Q: What is the target, and where does the binder sit on it?

A: It is a gene transfer agent protein from Sphingomonadaceae, possibly just one domain. The modelled site is a largely helical surface, met by the third and fourth helices of an 82-residue minibinder.

Q: Here is the target sequence: MRSATLTNQFVGEGYHSLRLGIDELIQLQEKLGAGPNVVATRLLQGEWLVDDIRETIRLGLIGGGMSQKDAFDLVNRCVKEGYLMDYMSVAANTLYAALTGIEDEPLPGEADAPTMENQTPSED

And here is the starting binder: SDEEILRLFEEVIRALREGKSEEEVREAMERLAEALEEEGDDFMANAVRLLIEKLENGESHEDLESKAEVMYNVFKNVAESN

Backbone model:
Amino acid sequence: MRSATLTNQFVGEGYHSLRLGIDELIQLQEKLGAGPNVVATRLLQGEWLVDDIRETIRLGLIGGGMSQKDAFDLVNRCVKEGYLMDYMSVAANTLYAALTGIEDEPLPGEADAPTMENQTPSED
Amino acid sequence: SDEEILRLFEEVIRALREGKSEEEVREAMERLAEALEEEGDDFMANAVRLLIEKLENGESHEDLESKAEVMYNVFKNVAESN
């Protein structure tokens, strides 16, 4: 099973989850006038527009659980002139994850951690 | 596999950084694109094929290396989130 959620992404002065669900992808497409595939390609090729970065992150924050007001305020405060290059990778990661998916990862210390063999992880 | 894709990305970046011939760089990029297609990642494969087009259109190795590093890091970051 695949997820589109990137956790622990630093935006501004805090860590957030970023996720573009179908509703966010449609909104991104409508706002930018270009499909998500085109936007992601521009990001990877260094040909991005300002809103390719800002809107991807704003909608990603909303899809990751942040309120629309807080996401708008955070992006306007922090993802602005002088800082756009710092956030290009965050935007690219978020959109690429949405387009291709992240394979379901085991919880820390569960499936791919042989060191958990000395203690069963199912203590619940 | 994700490990093979990462290795092929690294080969492309190394070829660009070391100033290998256009043919050597192109071959490295084609191996990467083909591996991505075999894994079903047609989006990233197409991004790599756009790099091949830019190489053939005379874009500098420095610019191509920068783009390849972005693609590599995006692939790696998302793959390691699994």

What touches what?

A: Binder F43, M44 and V74 gather around target L44 and Y96. Nearby, binder A47 has a backbone hydrogen bond with target Q45, and binder K54 forms a salt bridge with target E47. All structures here are computer models, and all binding effects are predicted from them, not measured. Each design makes replacements in the running best, initially this starting binder, and is compared with it.

Q: Would you expect V74P with E80L to loosen the binder's hold?

A: Yes, the predicted hold loosens greatly. Binder V74 rests against target L44, A92 and Y96, while binder E80 has no lasting contact. With both replaced, no reliable bound arrangement emerges. Proline lacks the backbone hydrogen a helix needs and may disrupt helix 4, though its effect is not isolated.

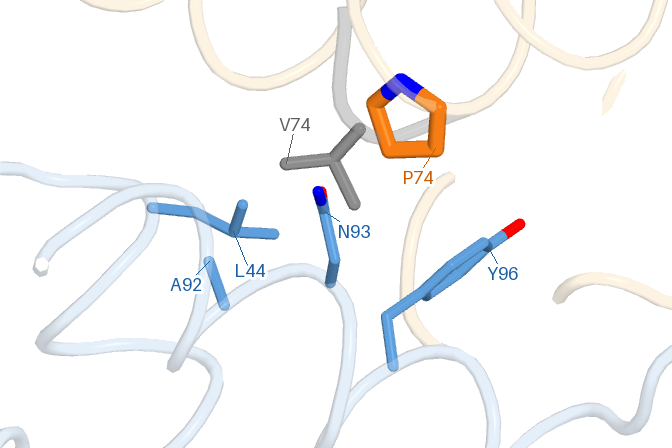
V74P laid onto the earlier pose near target L44, A92 and Y96, with the old side chain gray, the new one orange and target residues blue. The close-ups each come from a single predicted structure, whose polar contacts are dashed; some don't hold up in repeat predictions, and the text doesn't count them.

Q: Give me a call on V74F with N77D: keep, cut, or indifferent?

A: Cut; predicted binding worsens. Phenylalanine retains valine's partners and adds target N93, while binder position 77 goes from grazing target N93 to grazing S89. Binder D41 and M44 stop nestling against target Y96. The larger ring may crowd that patch, or the new charge may be responsible.

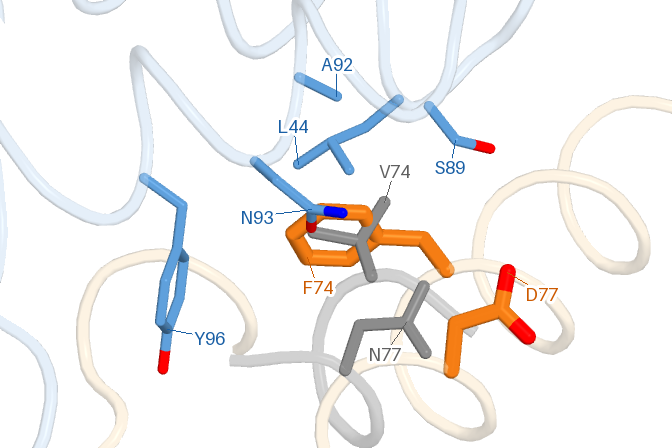
V74F and N77D beside target L44, S89, N93 and Y96.

Q: Does L51Q reduce the binder's affinity?

A: Yes, predicted affinity decreases. In helix 3, binder L51 only brushes target Q45, whereas glutamine hydrogen-bonds to it. The contacts don't explain the decline, but they show that an added hydrogen bond guarantees nothing.

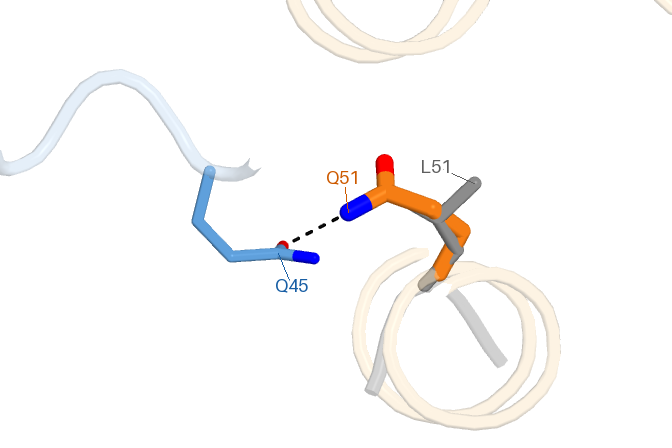
L51Q beside target Q45.

Q: Is A47S neutral as far as binding goes?

A: No, it is predicted to be beneficial, and this becomes the running best. The helix 3 position keeps its backbone hydrogen bond with target Q45, and binder K54 now bonds to Q45 too. Serine's small hydroxyl plausibly suits this polar neighborhood without crowding it.

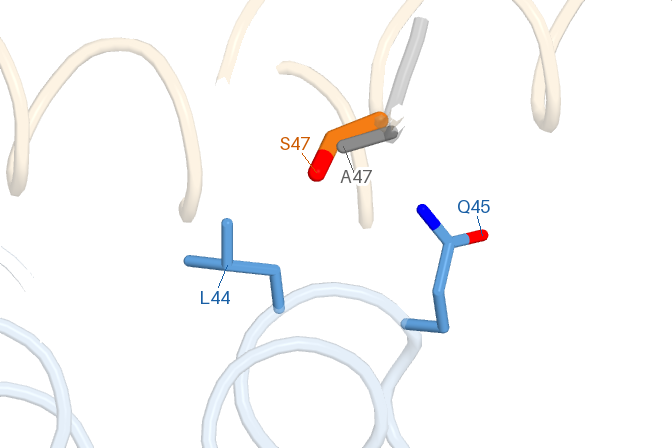
A47S beside target L44 and Q45.

Q: Would you expect V74A to loosen the hold?

A: Yes, the modelled hold loosens. Alanine stays against target N93 and Y96 and gains a backbone hydrogen bond with N93, but no longer reaches target L44 or A92. Losing that nonpolar contact probably outweighs the gain.

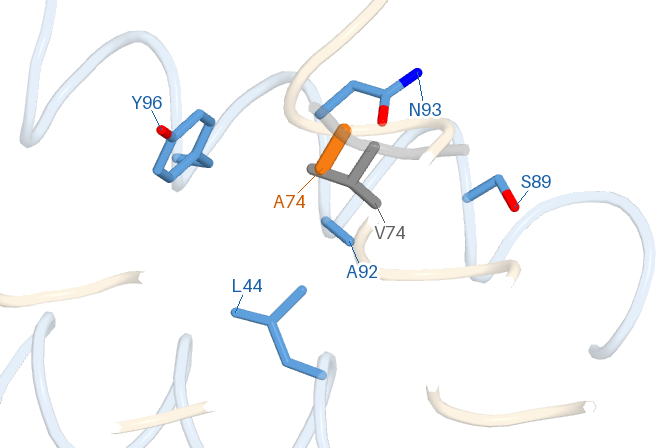
V74A among target L44, A92, N93 and Y96.

Q: What is your call on V78N with S81Q: keep, cut, or indifferent?

A: Keep; predicted binding improves, and both join the running best. Near the end of helix 4, binder V78 touches target N93, Y96 and A97. Asparagine retains the Y96 contact and hydrogen-bonds to the backbone of target G101. The longer binder Q81 settles against target L6 and I102, which serine only skims. Engaging these loops may help, but neither replacement can take sole credit.

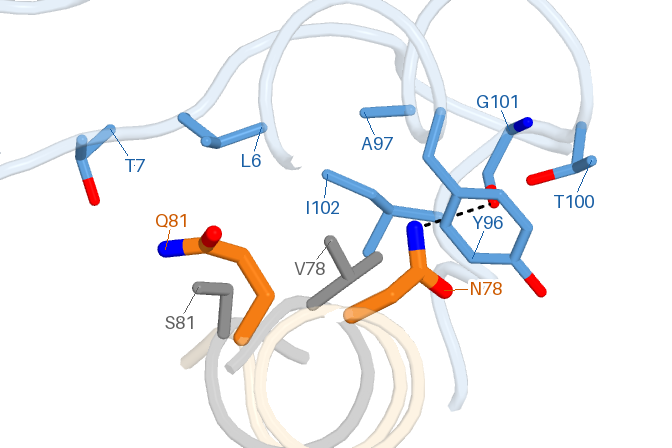
V78N and S81Q near target L6, Y96, G101 and I102.

Q: On this new background, does V74A reduce affinity?

A: Yes, predicted affinity falls sharply. Alanine again gives up target L44 and A92 while gaining the backbone bond with N93. Binder V70 also loses target M88. The short side chain apparently leaves this hydrophobic patch underfilled.

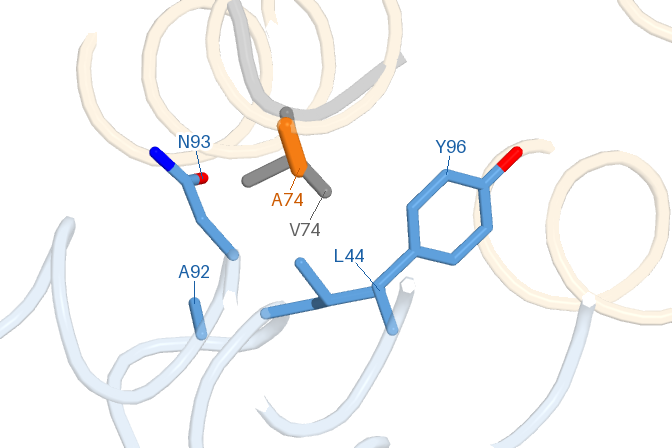
V74A beside target L44, A92, N93 and Y96.

Q: Is L50Y with N82T a neutral change?

A: No, it is predicted to be strongly detrimental. Tyrosine keeps leucine's contact with target Q45 and adds T41, while the binder's previously unengaged last position grazes target T7. Binder K54 loses its hydrogen bond to target Q45, so the bulky ring may disturb that polar arrangement, though N82T could contribute.

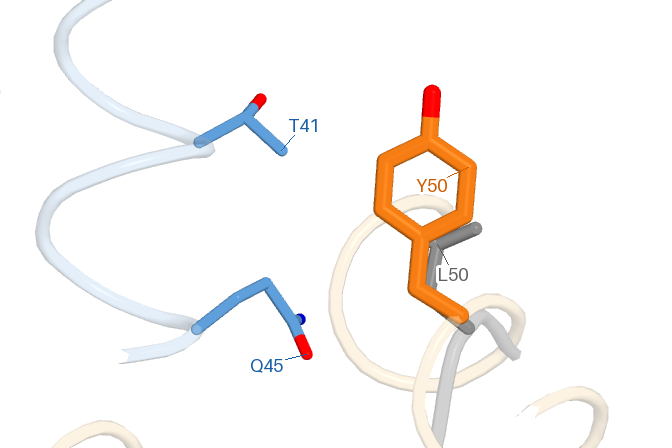
L50Y beside target T41 and Q45.

Q: Would you expect K54Y with V74T to loosen the hold?

A: Yes, it is expected to loosen. Binder K54 offers a hydrogen bond to target Q45 and a salt bridge to target E47; uncharged tyrosine merely brushes both. Threonine keeps target L44 and Y96 but drops A92 and N93. Either loss could matter.

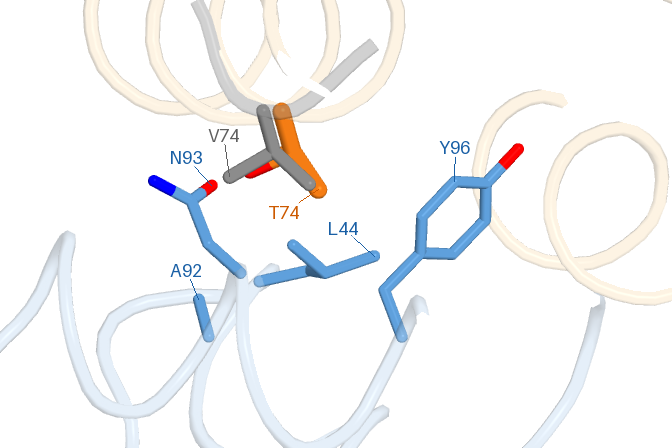
V74T beside target L44, A92, N93 and Y96.

Q: Keep, cut, or indifferent on F43M with Q81W?

A: Cut; computed binding is much worse. In helix 3, binder F43 spans target N37, A40, T41, L44, Y96 and L99, while methionine retains only A40, L44 and Y96. Tryptophan adds target N93 to glutamine's partners, as binder V74 and N77 lose it. The large ring may displace its neighbors, but the replacements cannot be judged separately.

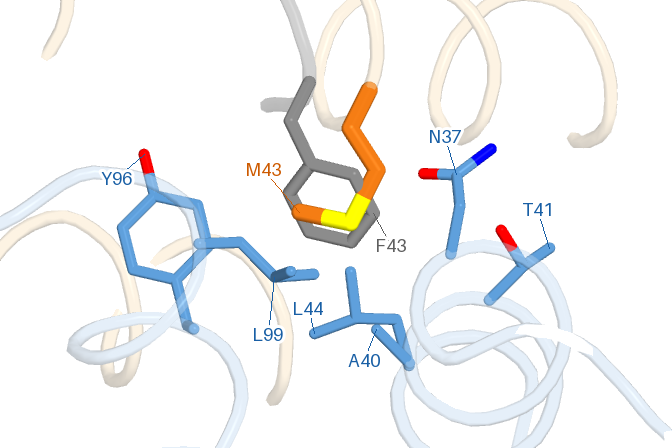
F43M among target N37, A40, L44, Y96 and L99.

Q: Does F43Y with K54D reduce affinity?

A: Yes, predicted affinity drops steeply, and the binder has no dependable placement. Tyrosine would bring a hydroxyl into phenylalanine's largely nonpolar surroundings, and aspartate would turn attraction to target E47 into repulsion. Both explanations are inferences from the earlier contacts.

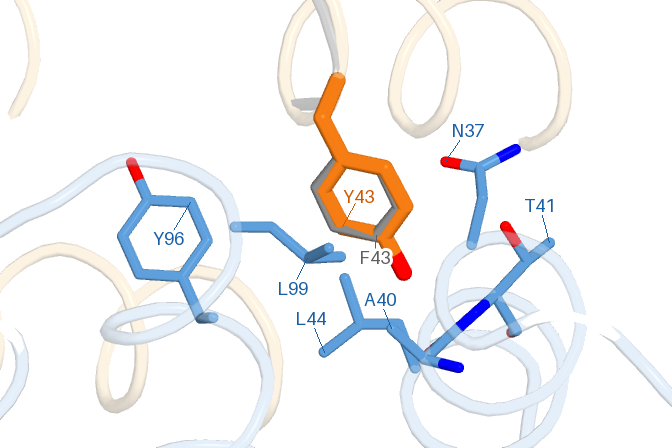
F43Y laid onto the earlier pose near target A40, L44, Y96 and L99.

Q: Is F43H alone neutral?

A: No, the prediction is severely detrimental. Phenylalanine's broad contact gives way to a complex too uncertain to interpret. Histidine is also a ring, but probably too polar for the patch around target A40, L44 and L99.

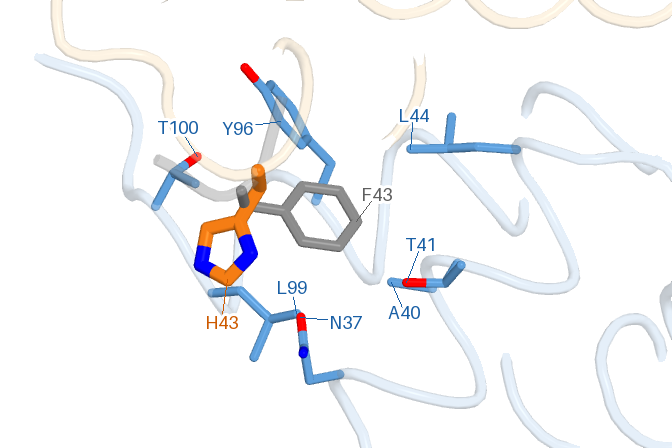
F43H near target A40, L44, Y96 and L99.

Q: Would you expect S47V, K67M and V70S together to loosen the hold?

A: Yes, the predicted hold weakens. Binder V47 touches target L44 but lacks serine's backbone bond with target Q45, and binder K54 loses its Q45 bond too. Methionine preserves lysine's contact with target Q45. Binder V70 leans on target M88, which serine scarcely reaches. Both polar and nonpolar losses may contribute.

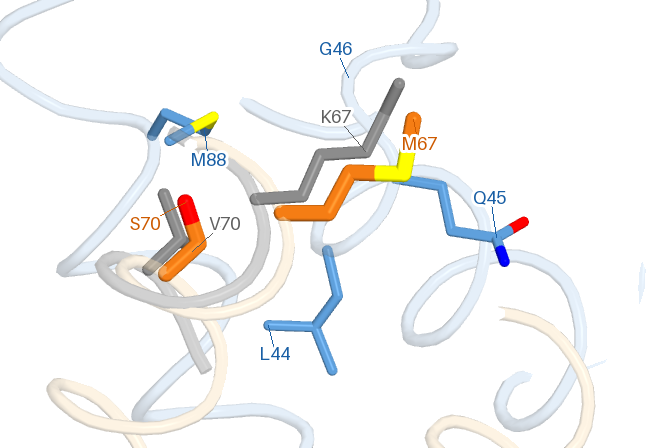
K67M and V70S beside target L44, Q45 and M88.

Q: Give me a call on F43L, V70T and N82Q: keep, cut, or indifferent?

A: Keep; predicted binding improves, making this the running best. Leucine covers less than phenylalanine but stays hydrophobic against target A40, Y96 and L99. Threonine keeps target M88 and adds L44, and the previously free last position now skims target I102, E103 and D104. Binder K67 gains a hydrogen bond to the backbone of target Q45, although binder V74 loses target N93 and binder Q81 loses target L6. Which replacement drives the gain is unresolved.

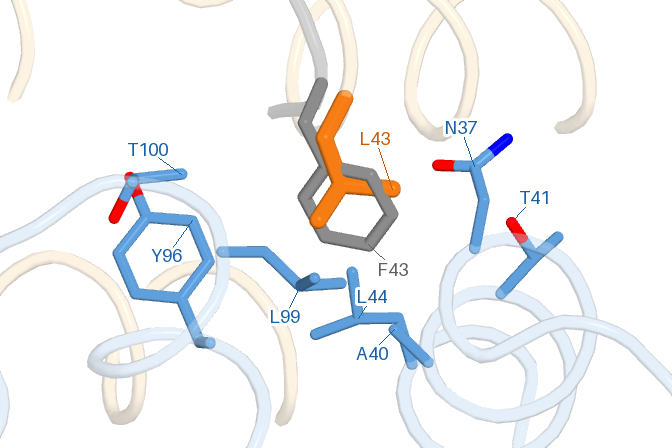
F43L among target A40, L44, Y96 and L99.

Q: Does V74T alone reduce affinity?

A: No, predicted affinity seems steady, and the running best keeps valine. Both side chains touch target L44 and Y96, so a similar branched shape appears sufficient. That casts suspicion on K54Y in the earlier pairing, although the background has changed.

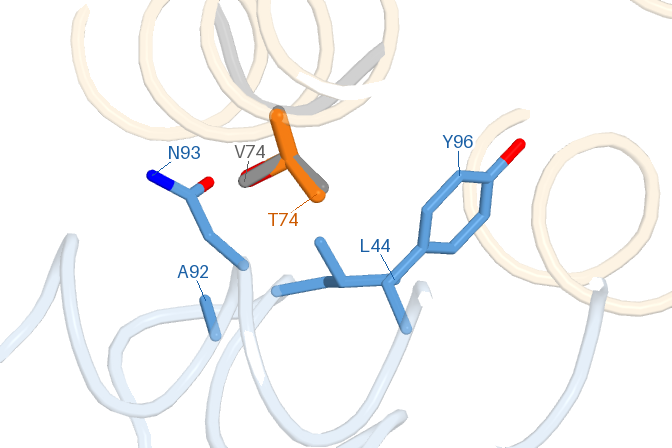
V74T near target L44 and Y96.

Q: Is N78V neutral for binding?

A: Yes, it is predicted to be about neutral, so asparagine stays. Valine gives up the bond to the backbone of target G101, keeps Y96 and adds N93 and A97. Binder Q81 also gains contact with target L6 and a bond to the backbone of T7. These exchanges may balance.

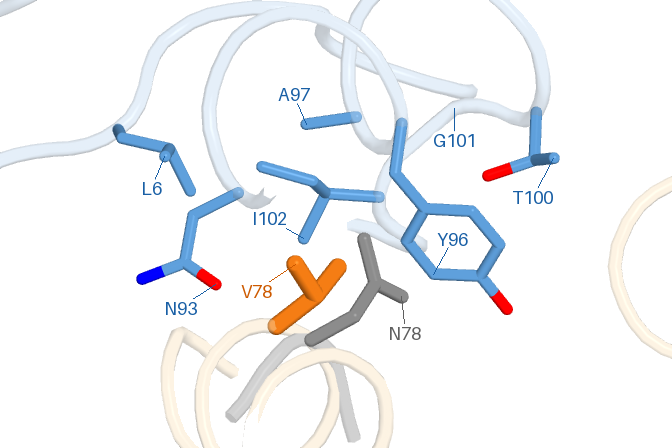
N78V beside target N93, Y96, A97 and G101.

Q: Would you expect E62S, Q81N and Q82N to loosen the hold?

A: Yes, the modelled hold slackens. Binder position 62 has no lasting contact either way. Binder Q81 lies against target I102, which the shorter asparagine only grazes, while binder position 82 gains firmer contact with target E103. Lost reach at 81 is a plausible cause, though not isolated.

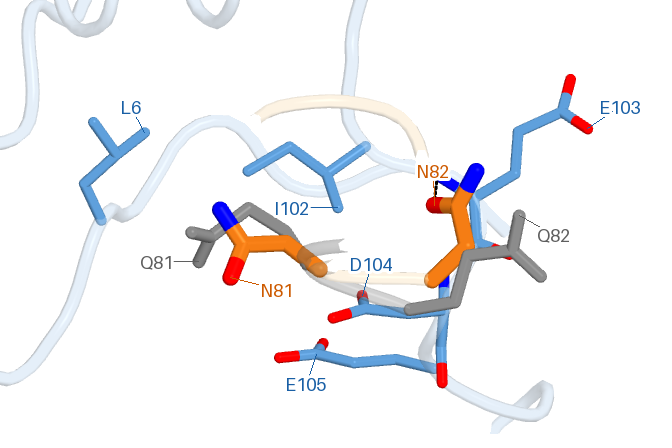
Q81N and Q82N near target L6, I102, E103 and D104.

Q: Keep, cut, or indifferent on S47A with Q81N?

A: Cut; predicted binding worsens greatly. Alanine keeps the backbone bond with target Q45 and adds contact with L44, while asparagine again hardly reaches target I102. The binder shifts, and its K54 and N78 lose their hydrogen bonds to target Q45 and G101, respectively. Both ends of the interface appear disturbed.

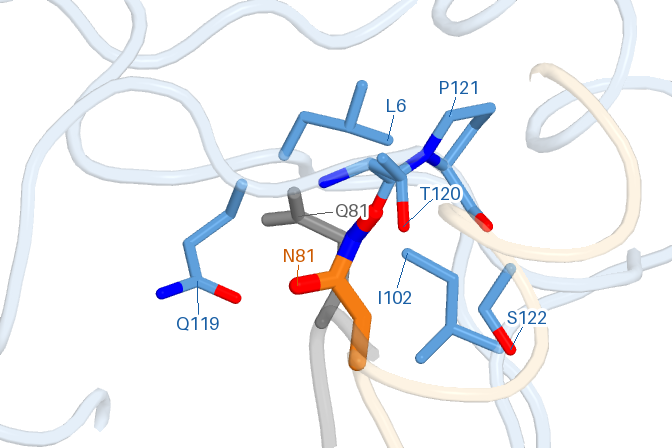
Q81N near target L6 and I102.

Q: Does K67H reduce affinity?

A: Yes, computed affinity decreases. In helix 4, histidine touches target Q45 and hydrogen-bonds to its backbone, just as lysine does. The contacts leave this result unexplained, though lysine's charge or flexibility might matter.

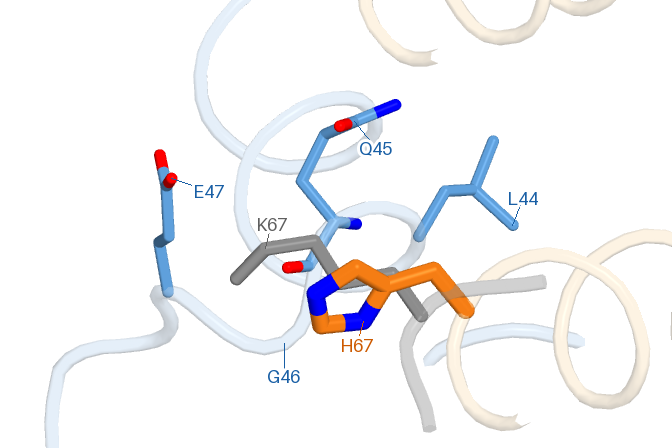
K67H beside target Q45, G46 and E47.

Q: Which design comes out best overall?

A: The one that adds F43L, V70T and N82Q to the earlier A47S, V78N and S81Q. It is predicted to bind far better than the start, with a confidently modelled interface. Its sequence is: SDEEILRLFEEVIRALREGKSEEEVREAMERLAEALEEEGDDLMANSVRLLIEKLENGESHEDLESKAETMYNVFKNNAEQQ

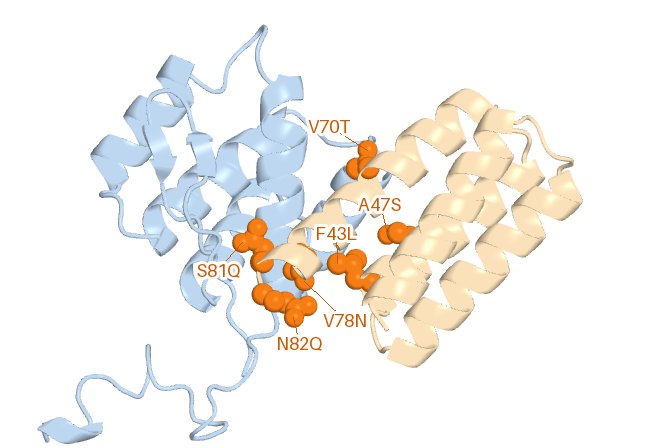
The final complex, with the target pale blue, the binder pale orange and side chains that differ from the start as orange spheres.

Q: What does this target want from a binder?

A: The predictions favor a mostly hydrophobic center over target L44 and Y96. Binder position 43 suits leucine or phenylalanine, and 74 suits a compact branched side chain, valine or threonine. Binder D41, M44, T70 and M71 complete that patch, though only position 70 among them is varied.

Around target Q45 and E47, they favor a small serine at binder 47, leucines at 50 and 51, and lysines at 54 and 67. Toward target I102, they favor glutamine's reach at binder 81, while 78 accepts asparagine or valine.

They argue most directly against histidine at binder 43 or 67, alanine at 74 and glutamine at 51. Combined replacements also caution against proline or phenylalanine at 74, bulky rings at 50 or 81, shortening 81, and removing the positive charge at 54. Overall, the predictions favor side chains whose size and polarity fit their patch over ones that simply add contacts.